Redesigning a minibinder against a dinitrogenase cofactor biosynthesis domain

The target is the dinitrogenase iron-molybdenum cofactor biosynthesis domain-containing protein.

Target sequence: MNVRFVVPVSDDRGADAQLSQHFGRAPFYAVIDLNEEGRVISQETIANTSEHFGGAGVPPDRILQLKPKALITYGLGSKALRIFQDAGVAVLRTEANTVKEVIKAYNNNELQELTQGCHHARHH

Starting binder sequence: GIRRLIDRLFRIIEENNLPLKFHIELRALEKDYIVAERDGASRKAFRKLLNELQAFEREVEREVRRRQ

Predicted complex (target, then binder):
Amino acid sequence: MNVRFVVPVSDDRGADAQLSQHFGRAPFYAVIDLNEEGRVISQETIANTSEHFGGAGVPPDRILQLKPKALITYGLGSKALRIFQDAGVAVLRTEANTVKEVIKAYNNNELQELTQGCHHARHH
Amino acid sequence: GIRRLIDRLFRIIEENNLPLKFHIELRALEKDYIVAERDGASRKAFRKLLNELQAFEREVEREVRRRQ
Repeated sequence: MNVRFVVPVSDDRGADAQLSQHFGRAPFYAVIDLNEEGRVISQETIANTSEHFGGAGVPPDRILQLKPKALITYGLGSKALRIFQDAGVAVLRTEANTVKEVIKAYNNNELQELTQGCHHARHH
Repeated sequence: GIRRLIDRLFRIIEENNLPLKFHIELRALEKDYIVAERDGASRKAFRKLLNELQAFEREVEREVRRRQ
């Protein structure tokens, strides 16, 4: 049961990359695959090369094309959050500063799922 | 039913503090069920979903046993 998650990052330093404050306008996205034991089996950084940054940022559909099971971020706008949740992608909140800290927090069950009014959610 | 199985699995995952990967996978399976029910999917589609949920249930039960 491998897990892929996406993290918005401010630079391309891999595990040392710092998380971006802005999900949609992050200059890079870290794409991380973990195996069943929580070990990293792939870690790539994708530059945000979307055609347009005219205030809209990266469209959620571009992130969905990576087929993540989860996003891990400081926060996310309510419209984007709904789009990802409707696609079955979990959105997890973190306070970690770097990608390696995110991986550690994920493996330690220290992340909370973001929800907005979904009465079918079972994570309270 | 499928809804009852999903609800029970969320409880097992939470009560046993299982790794987040189990919660994430069950969320994806729940979404598939919600869409299938809303769209009036075929009996074959529901049987496939049930088989996937039962396979996932076996993984959950294995992990609970491993931690005991």

All structures and outcomes here are computed predictions, unverified by measurement.

1. The binder's Pro19 grazes target Asn109, while its Lys21 hydrogen-bonds to the backbone of target Glu36 and makes a backbone hydrogen bond to Tyr106. By your best estimate, do glutamine in place of Pro19 and tryptophan in place of Lys21 strengthen, weaken or preserve binding? They weaken it greatly, by this prediction. The variant finds no reliable position on the target. Losing proline's rigidity just before the binder's second helix could be responsible, as could losing lysine's amino group.

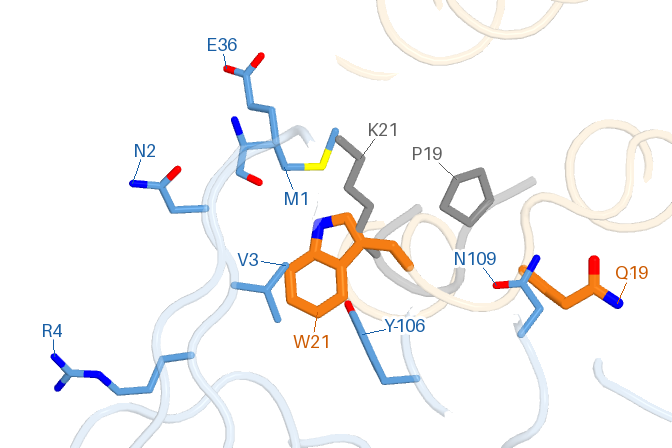
Glutamine in place of Pro19 and tryptophan in place of Lys21, overlaid on the earlier pose, with old side chains gray, new ones orange and target residues, including Glu36, Tyr106 and Asn109, blue. Each close-up shows one of several predicted models, with close polar atoms joined by dashes; the text follows the consensus of the predictions, so the two can differ.

2. Binder Glu25 lies against target Met1 and forms a salt bridge with Lys69; binder Lys31 rests on target Asp86 and Gly88, hydrogen-bonding to the Asp86 backbone. Does predicted binding rise with histidine in place of Glu25 and methionine in place of Lys31? No, it stays about flat, so the starting sequence remains the working design. Both new residues keep the packing, and histidine hydrogen-bonds to Lys69. New contacts elsewhere, with target His120 and Arg122, may offset the lost salt bridge and Asp86 hydrogen bond.

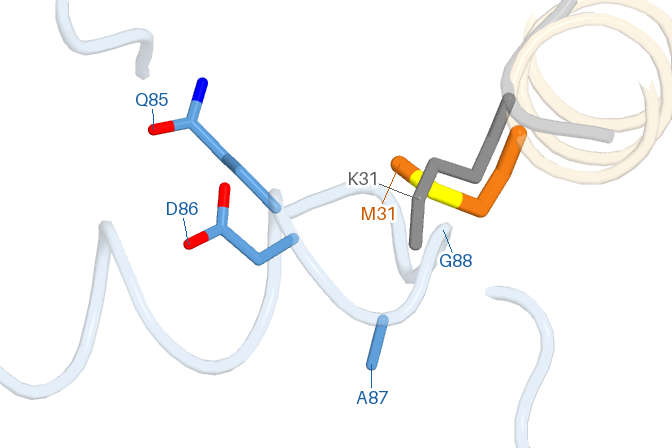
Methionine in place of Lys31, near target Asp86 and Gly88.

3. Binder Leu18 makes a backbone hydrogen bond to target Asn109, and binder Lys21 bonds to target Glu36 and Tyr106. Would you keep or drop a variant with phenylalanine in place of Leu18 and leucine in place of Lys21? Drop it; predicted binding suffers. Its placement is uncertain. Leucine's side chain cannot donate a hydrogen bond to Glu36, which may matter, though the bulkier phenylalanine could also contribute.

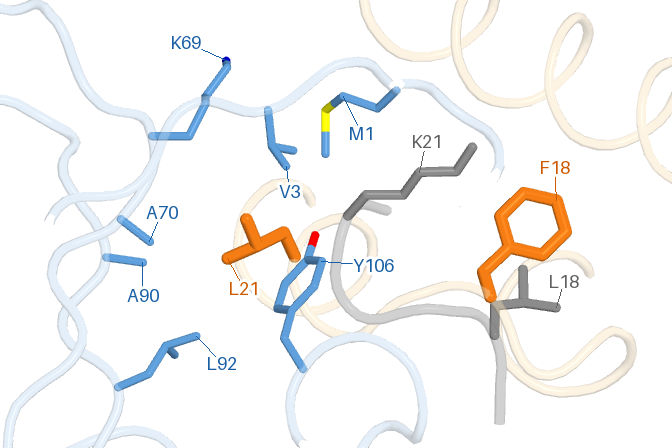
Phenylalanine in place of Leu18 and leucine in place of Lys21, with target Met1, Lys69 and Tyr106.

4. Binder Leu20 nestles among target Tyr106, Asn109 and Leu111, while binder His23 touches and hydrogen-bonds to target Glu113. Where do asparagine in place of Leu20 and arginine in place of His23 belong: stronger binder, weaker binder or no change? Weaker binder, as modelled. No dependable complex emerges. Arginine could in principle pair with glutamate, but polar asparagine is probably a poor match for the aromatic and aliphatic surface that leucine covers.

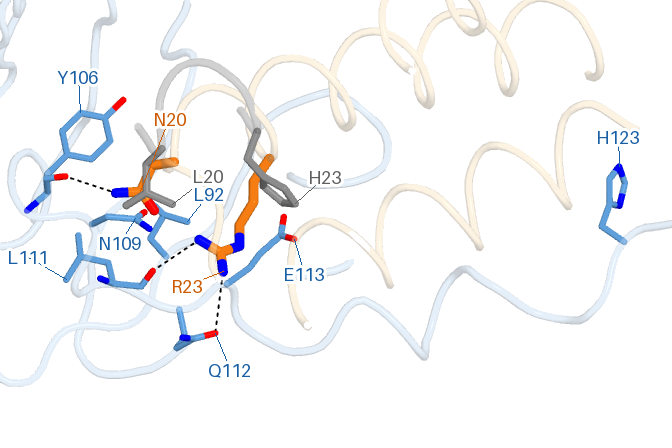
Asparagine in place of Leu20 and arginine in place of His23, with target Tyr106, Leu111 and Glu113.

5. Binder Pro19 brushes target Asn109, and binder Lys31 meets the target's Asp86 and Gly88. Relative to the working design, would glutamine in place of Pro19 and isoleucine in place of Lys31 be expected to raise or lower binding? Lower it sharply, according to the prediction. The new contacts cannot be trusted. Both rounds with glutamine at position 19 fare very badly, suggesting that proline shapes the binder's loop, although neither tests that substitution alone.

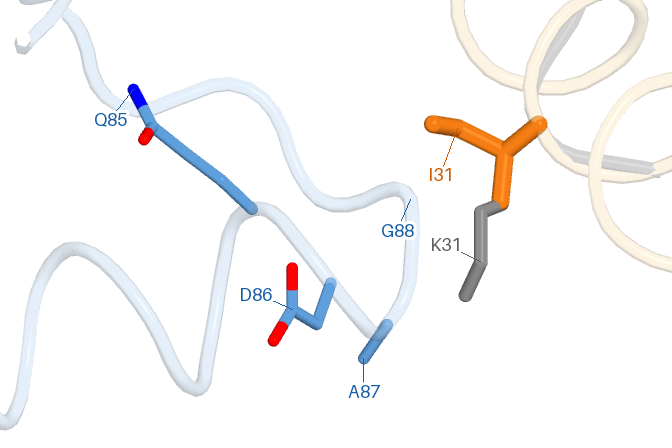
Isoleucine in place of Lys31, overlaid on the earlier pose beside target Asp86 and Gly88.

6. The binder's loop residues Asn17 and Leu18 each make a backbone hydrogen bond to target Asn109. What is your verdict on threonine in place of both: tighter, looser or the same binding? Looser, by prediction. The binder has no well-defined placement. Backbone bonds need no particular side chain, but they do need a particular geometry, and adjacent beta-branched threonines may favor a different one.

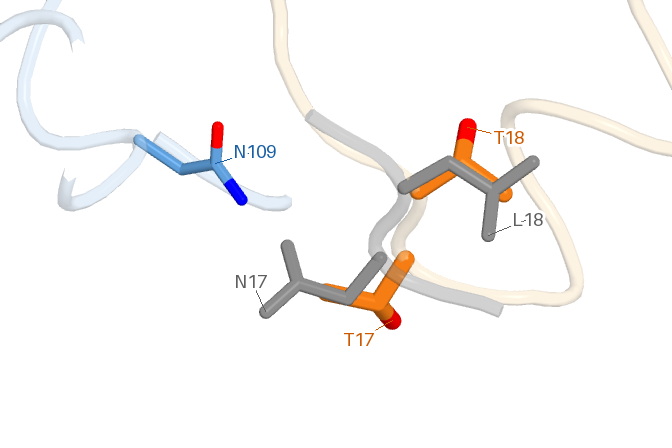
Threonine in place of both Asn17 and Leu18, with target Asn109.

7. Binder Glu30 only skims target His120, while binder Lys31 hydrogen-bonds to the backbone of target Asp86. Would you estimate that leucine in place of Glu30 and glutamate in place of Lys31 strengthen, weaken or preserve binding? They weaken it greatly, by the computed estimate. The bound arrangement is unresolved. Repulsion between the new glutamate and Asp86 is plausible, but its effect cannot be separated from the leucine's.

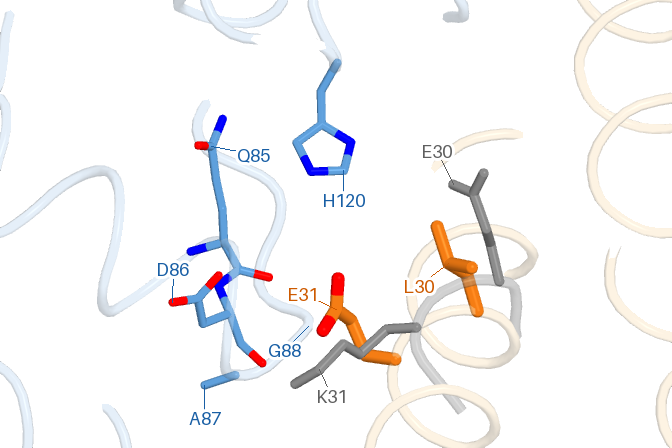
Leucine in place of Glu30 and glutamate in place of Lys31, with target Asp86, Gly88 and His120.

8. Binder Leu18 has a backbone bond to target Asn109, and binder Arg27 forms a salt bridge with target Glu113. Does binding rise with phenylalanine in place of Leu18 and valine in place of Arg27? No, it is predicted to fall. No convincing interface forms. Short, uncharged valine cannot replace the salt bridge, though the phenylalanine, shared with round 3, is also a suspect.

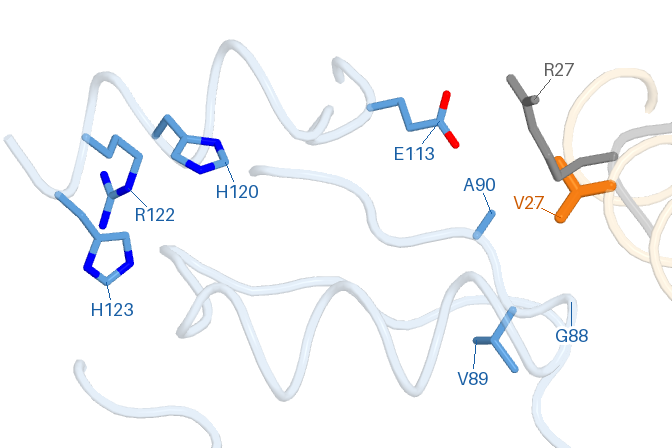
Valine in place of Arg27, with target Ala90 and Glu113.

9. Binder Leu20 covers target Tyr106, Asn109 and Leu111, and binder His23 bonds to target Glu113. Is a variant with serine in place of Leu20 and arginine in place of His23 one to keep or to drop? Drop it; modelled binding suffers badly. Its contacts are uncertain. It differs from the round 4 variant only at position 20, so the larger loss suggests that tiny serine replaces leucine's packing even less well than asparagine does.

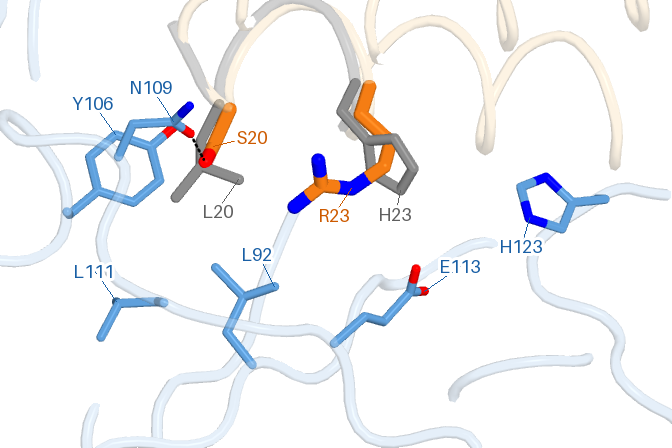
Serine in place of Leu20 and arginine in place of His23, with target Tyr106, Leu111 and Glu113.

10. Binder Leu20 and Lys21 both contact target Tyr106, with the leucine also reaching Asn109 and Leu111 and the lysine Glu36. Do tyrosine in place of Leu20 and leucine in place of Lys21 make a stronger binder, a weaker binder or no change? A far weaker binder, as predicted. It cannot be placed reliably. Tyrosine may be too large for leucine's site, compounding the loss of lysine's side-chain hydrogen bond.

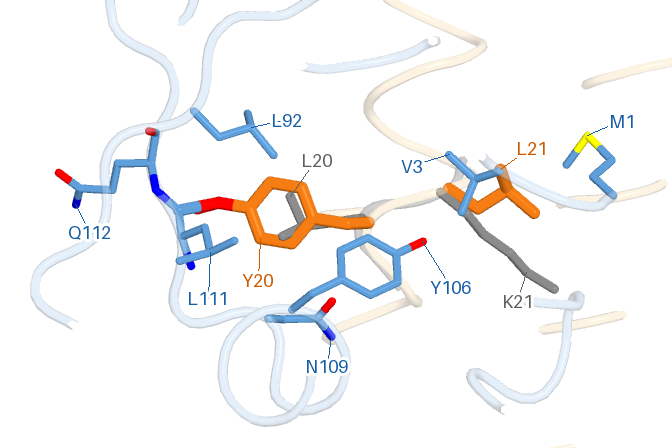
Tyrosine in place of Leu20 and leucine in place of Lys21, with target Leu92, Tyr106 and Leu111.

11. Binder Asn17 makes a backbone bond to target Asn109, and binder Glu30 hardly reaches target His120. Should isoleucine in place of Asn17 and glutamine in place of Glu30 raise or lower binding relative to the working design? They are expected to lower it. No clear contacts are available to explain why. Asparagine readily adopts loop conformations that isoleucine resists, so backbone strain is one possibility.

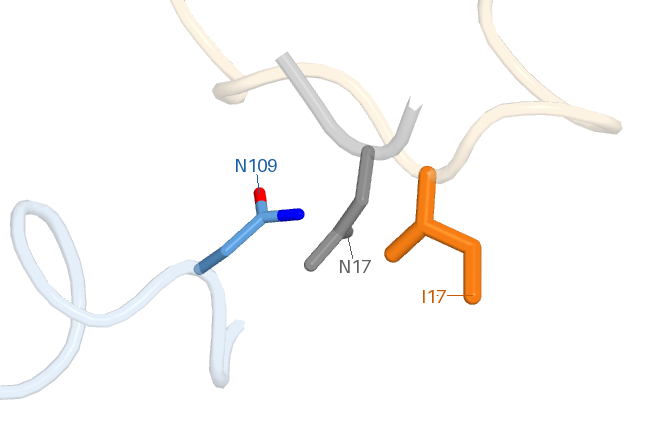
Isoleucine in place of Asn17, with target Asn109.

12. Binder Phe22 leans on target Met1, and binder Arg27 pairs with target Glu113. With tyrosine in place of Phe22 and tryptophan in place of Arg27, is binding tighter, looser or the same? Much looser, as computed. The complex is poorly defined. As in round 8, removing arginine removes a salt bridge, a likely cost; tyrosine's hydroxyl may also suit the greasy methionine poorly.

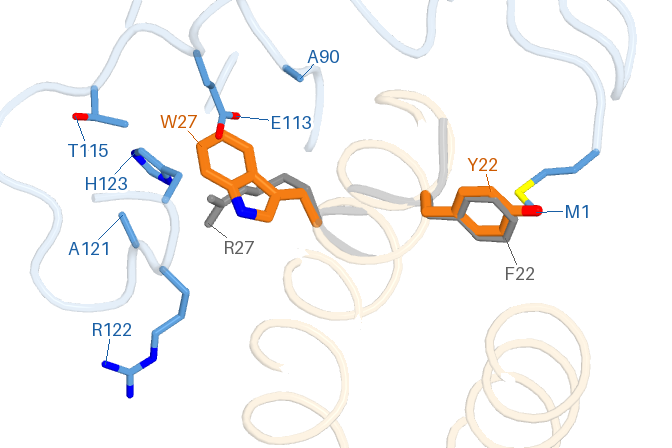
Tyrosine in place of Phe22 and tryptophan in place of Arg27, overlaid on the earlier pose with target Met1 and Glu113.

13. On the binder's second helix, Ala28 grazes target Gly88, and Ile34 has no consistent partner on the target. What is your estimate for histidine in place of Ala28 and methionine in place of Ile34: is binding strengthened, weakened or preserved? Strengthened, by this prediction, and the variant becomes the working design. Histidine still only grazes Gly88 and methionine finds no regular partner, so local contacts do not explain the gain. Elsewhere, binder Asp7 gains a hydrogen bond to target His120 and binder Leu20 meets target Arg122, while binder Lys31 lets go of target Asp86.

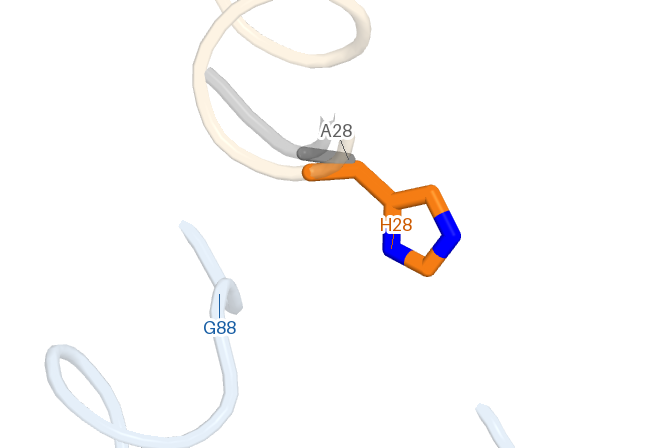
Histidine in place of Ala28, beside target Gly88.

14. Binder Ile24 sits against target Lys69, Ala70 and Tyr106, and binder Lys31 now rests on target Ala87 and Gly88. Does predicted binding rise with valine in place of Ile24 and glycine in place of Lys31? Yes, it rises greatly, and both substitutions join the working design. Valine contacts target Lys69, Ala90 and Tyr106, while glycine scarcely meets lysine's former partners. The binder shifts, bringing its Leu20, Arg27 and His28 against target Leu92, Ala90 and Lys69, respectively. Its Asp7 and Phe10 leave target His120, and its Asn17 loses the bond to target Asn109. Smaller side chains may let the helix settle more snugly, though neither substitution can be credited alone.

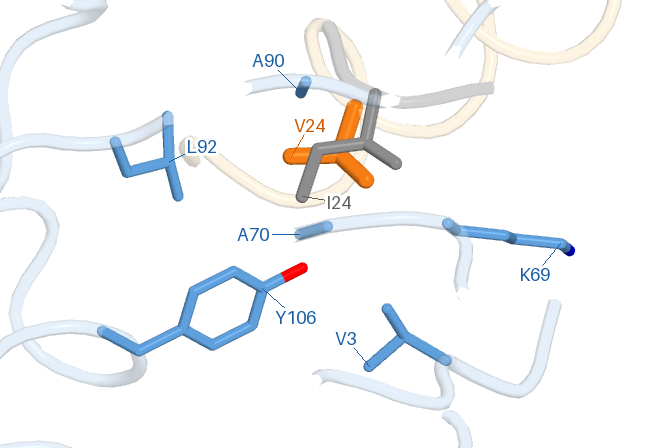
Valine in place of Ile24, among target Lys69, Ala70, Ala90 and Tyr106.

15. Binder Val24 touches target Lys69, Ala90 and Tyr106, while binder Glu25 lies against target Met1 and pairs with Lys69. How would you sort serine in place of Val24 and glutamine in place of Glu25: stronger binder, weaker binder or no change? A far weaker binder, by prediction, so the working design stands. No trustworthy placement results. Since round 2 tolerates losing the glutamate, polar serine on a largely nonpolar patch seems the likelier cause.

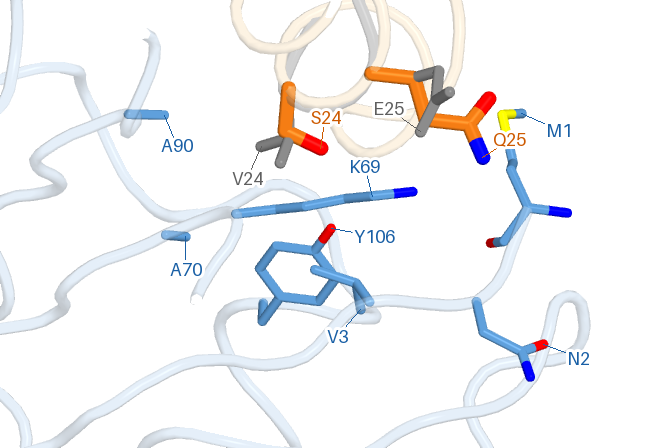
Serine in place of Val24 and glutamine in place of Glu25, overlaid on the earlier pose with target Met1, Lys69 and Tyr106.

16. Binder Phe22 contacts target Met1, and binder Val24 fits among target Lys69, Ala90 and Tyr106. Would arginine in place of Phe22 and tryptophan in place of Val24 raise or lower binding relative to the working design? Lower it steeply, the prediction says. The interface is left undetermined. Tryptophan probably overfills valine's space, and arginine puts a charge where an aromatic ring met methionine.

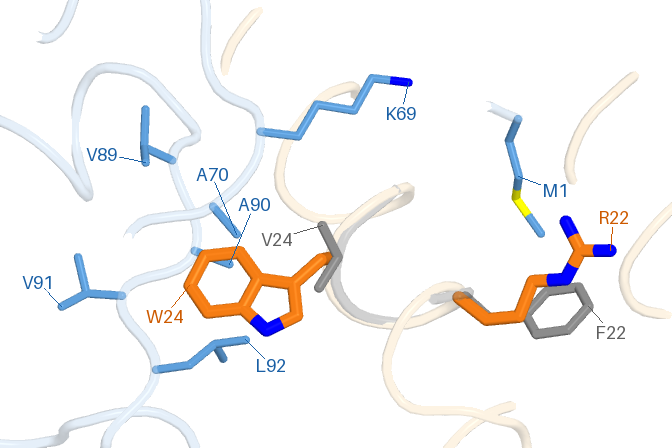
Arginine in place of Phe22 and tryptophan in place of Val24, overlaid on the earlier pose with target Met1, Lys69 and Ala90.

The best design is that of round 14, predicted to bind far better than the start. It carries valine in place of Ile24, histidine in place of Ala28, glycine in place of Lys31 and methionine in place of Ile34.

Final binder sequence: GIRRLIDRLFRIIEENNLPLKFHVELRHLEGDYMVAERDGASRKAFRKLLNELQAFEREVEREVRRRQ

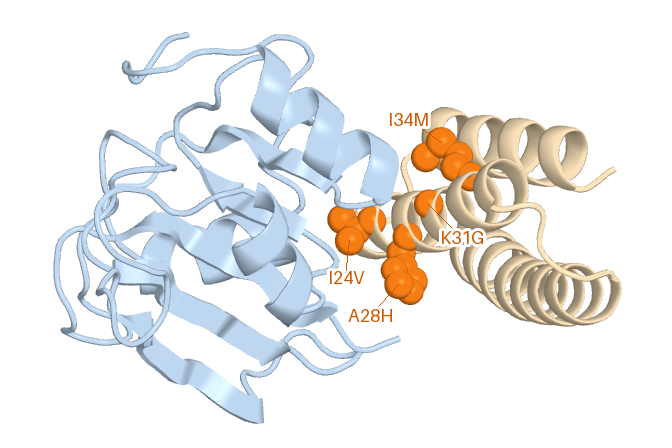
The final complex, with the target pale blue, the binder pale orange and the side chains that differ from the start as orange spheres.

The predictions favor an interface carried by the binder's second helix, with nonpolar side chains of modest size at two positions: leucine at 20, against target Leu92, Tyr106, Asn109 and Leu111, and valine at 24, against target Lys69, Ala90 and Tyr106. The binder's aromatic Phe22, helped by Phe56 from its third helix, covers target Met1. Polar partners surround these contacts: binder Lys21 bonds to the backbone of target Glu36, binder His23 and Arg27 engage target Glu113, and binder Glu25 pairs with target Lys69, although histidine appears tolerable at 25. Farther along, the best design combines glycine at 31 with histidine at 28, against target Lys69, and methionine at 34, which now reaches target Asp86.

The predictions discourage polar or bulky aromatic residues at binder positions 20 and 24, a negative charge at 31, replacement of Lys21, Phe22, His23 or Arg27, and changes to the loop from Asn17 to Pro19. Because the substitutions come in pairs, each of these preferences remains an inference.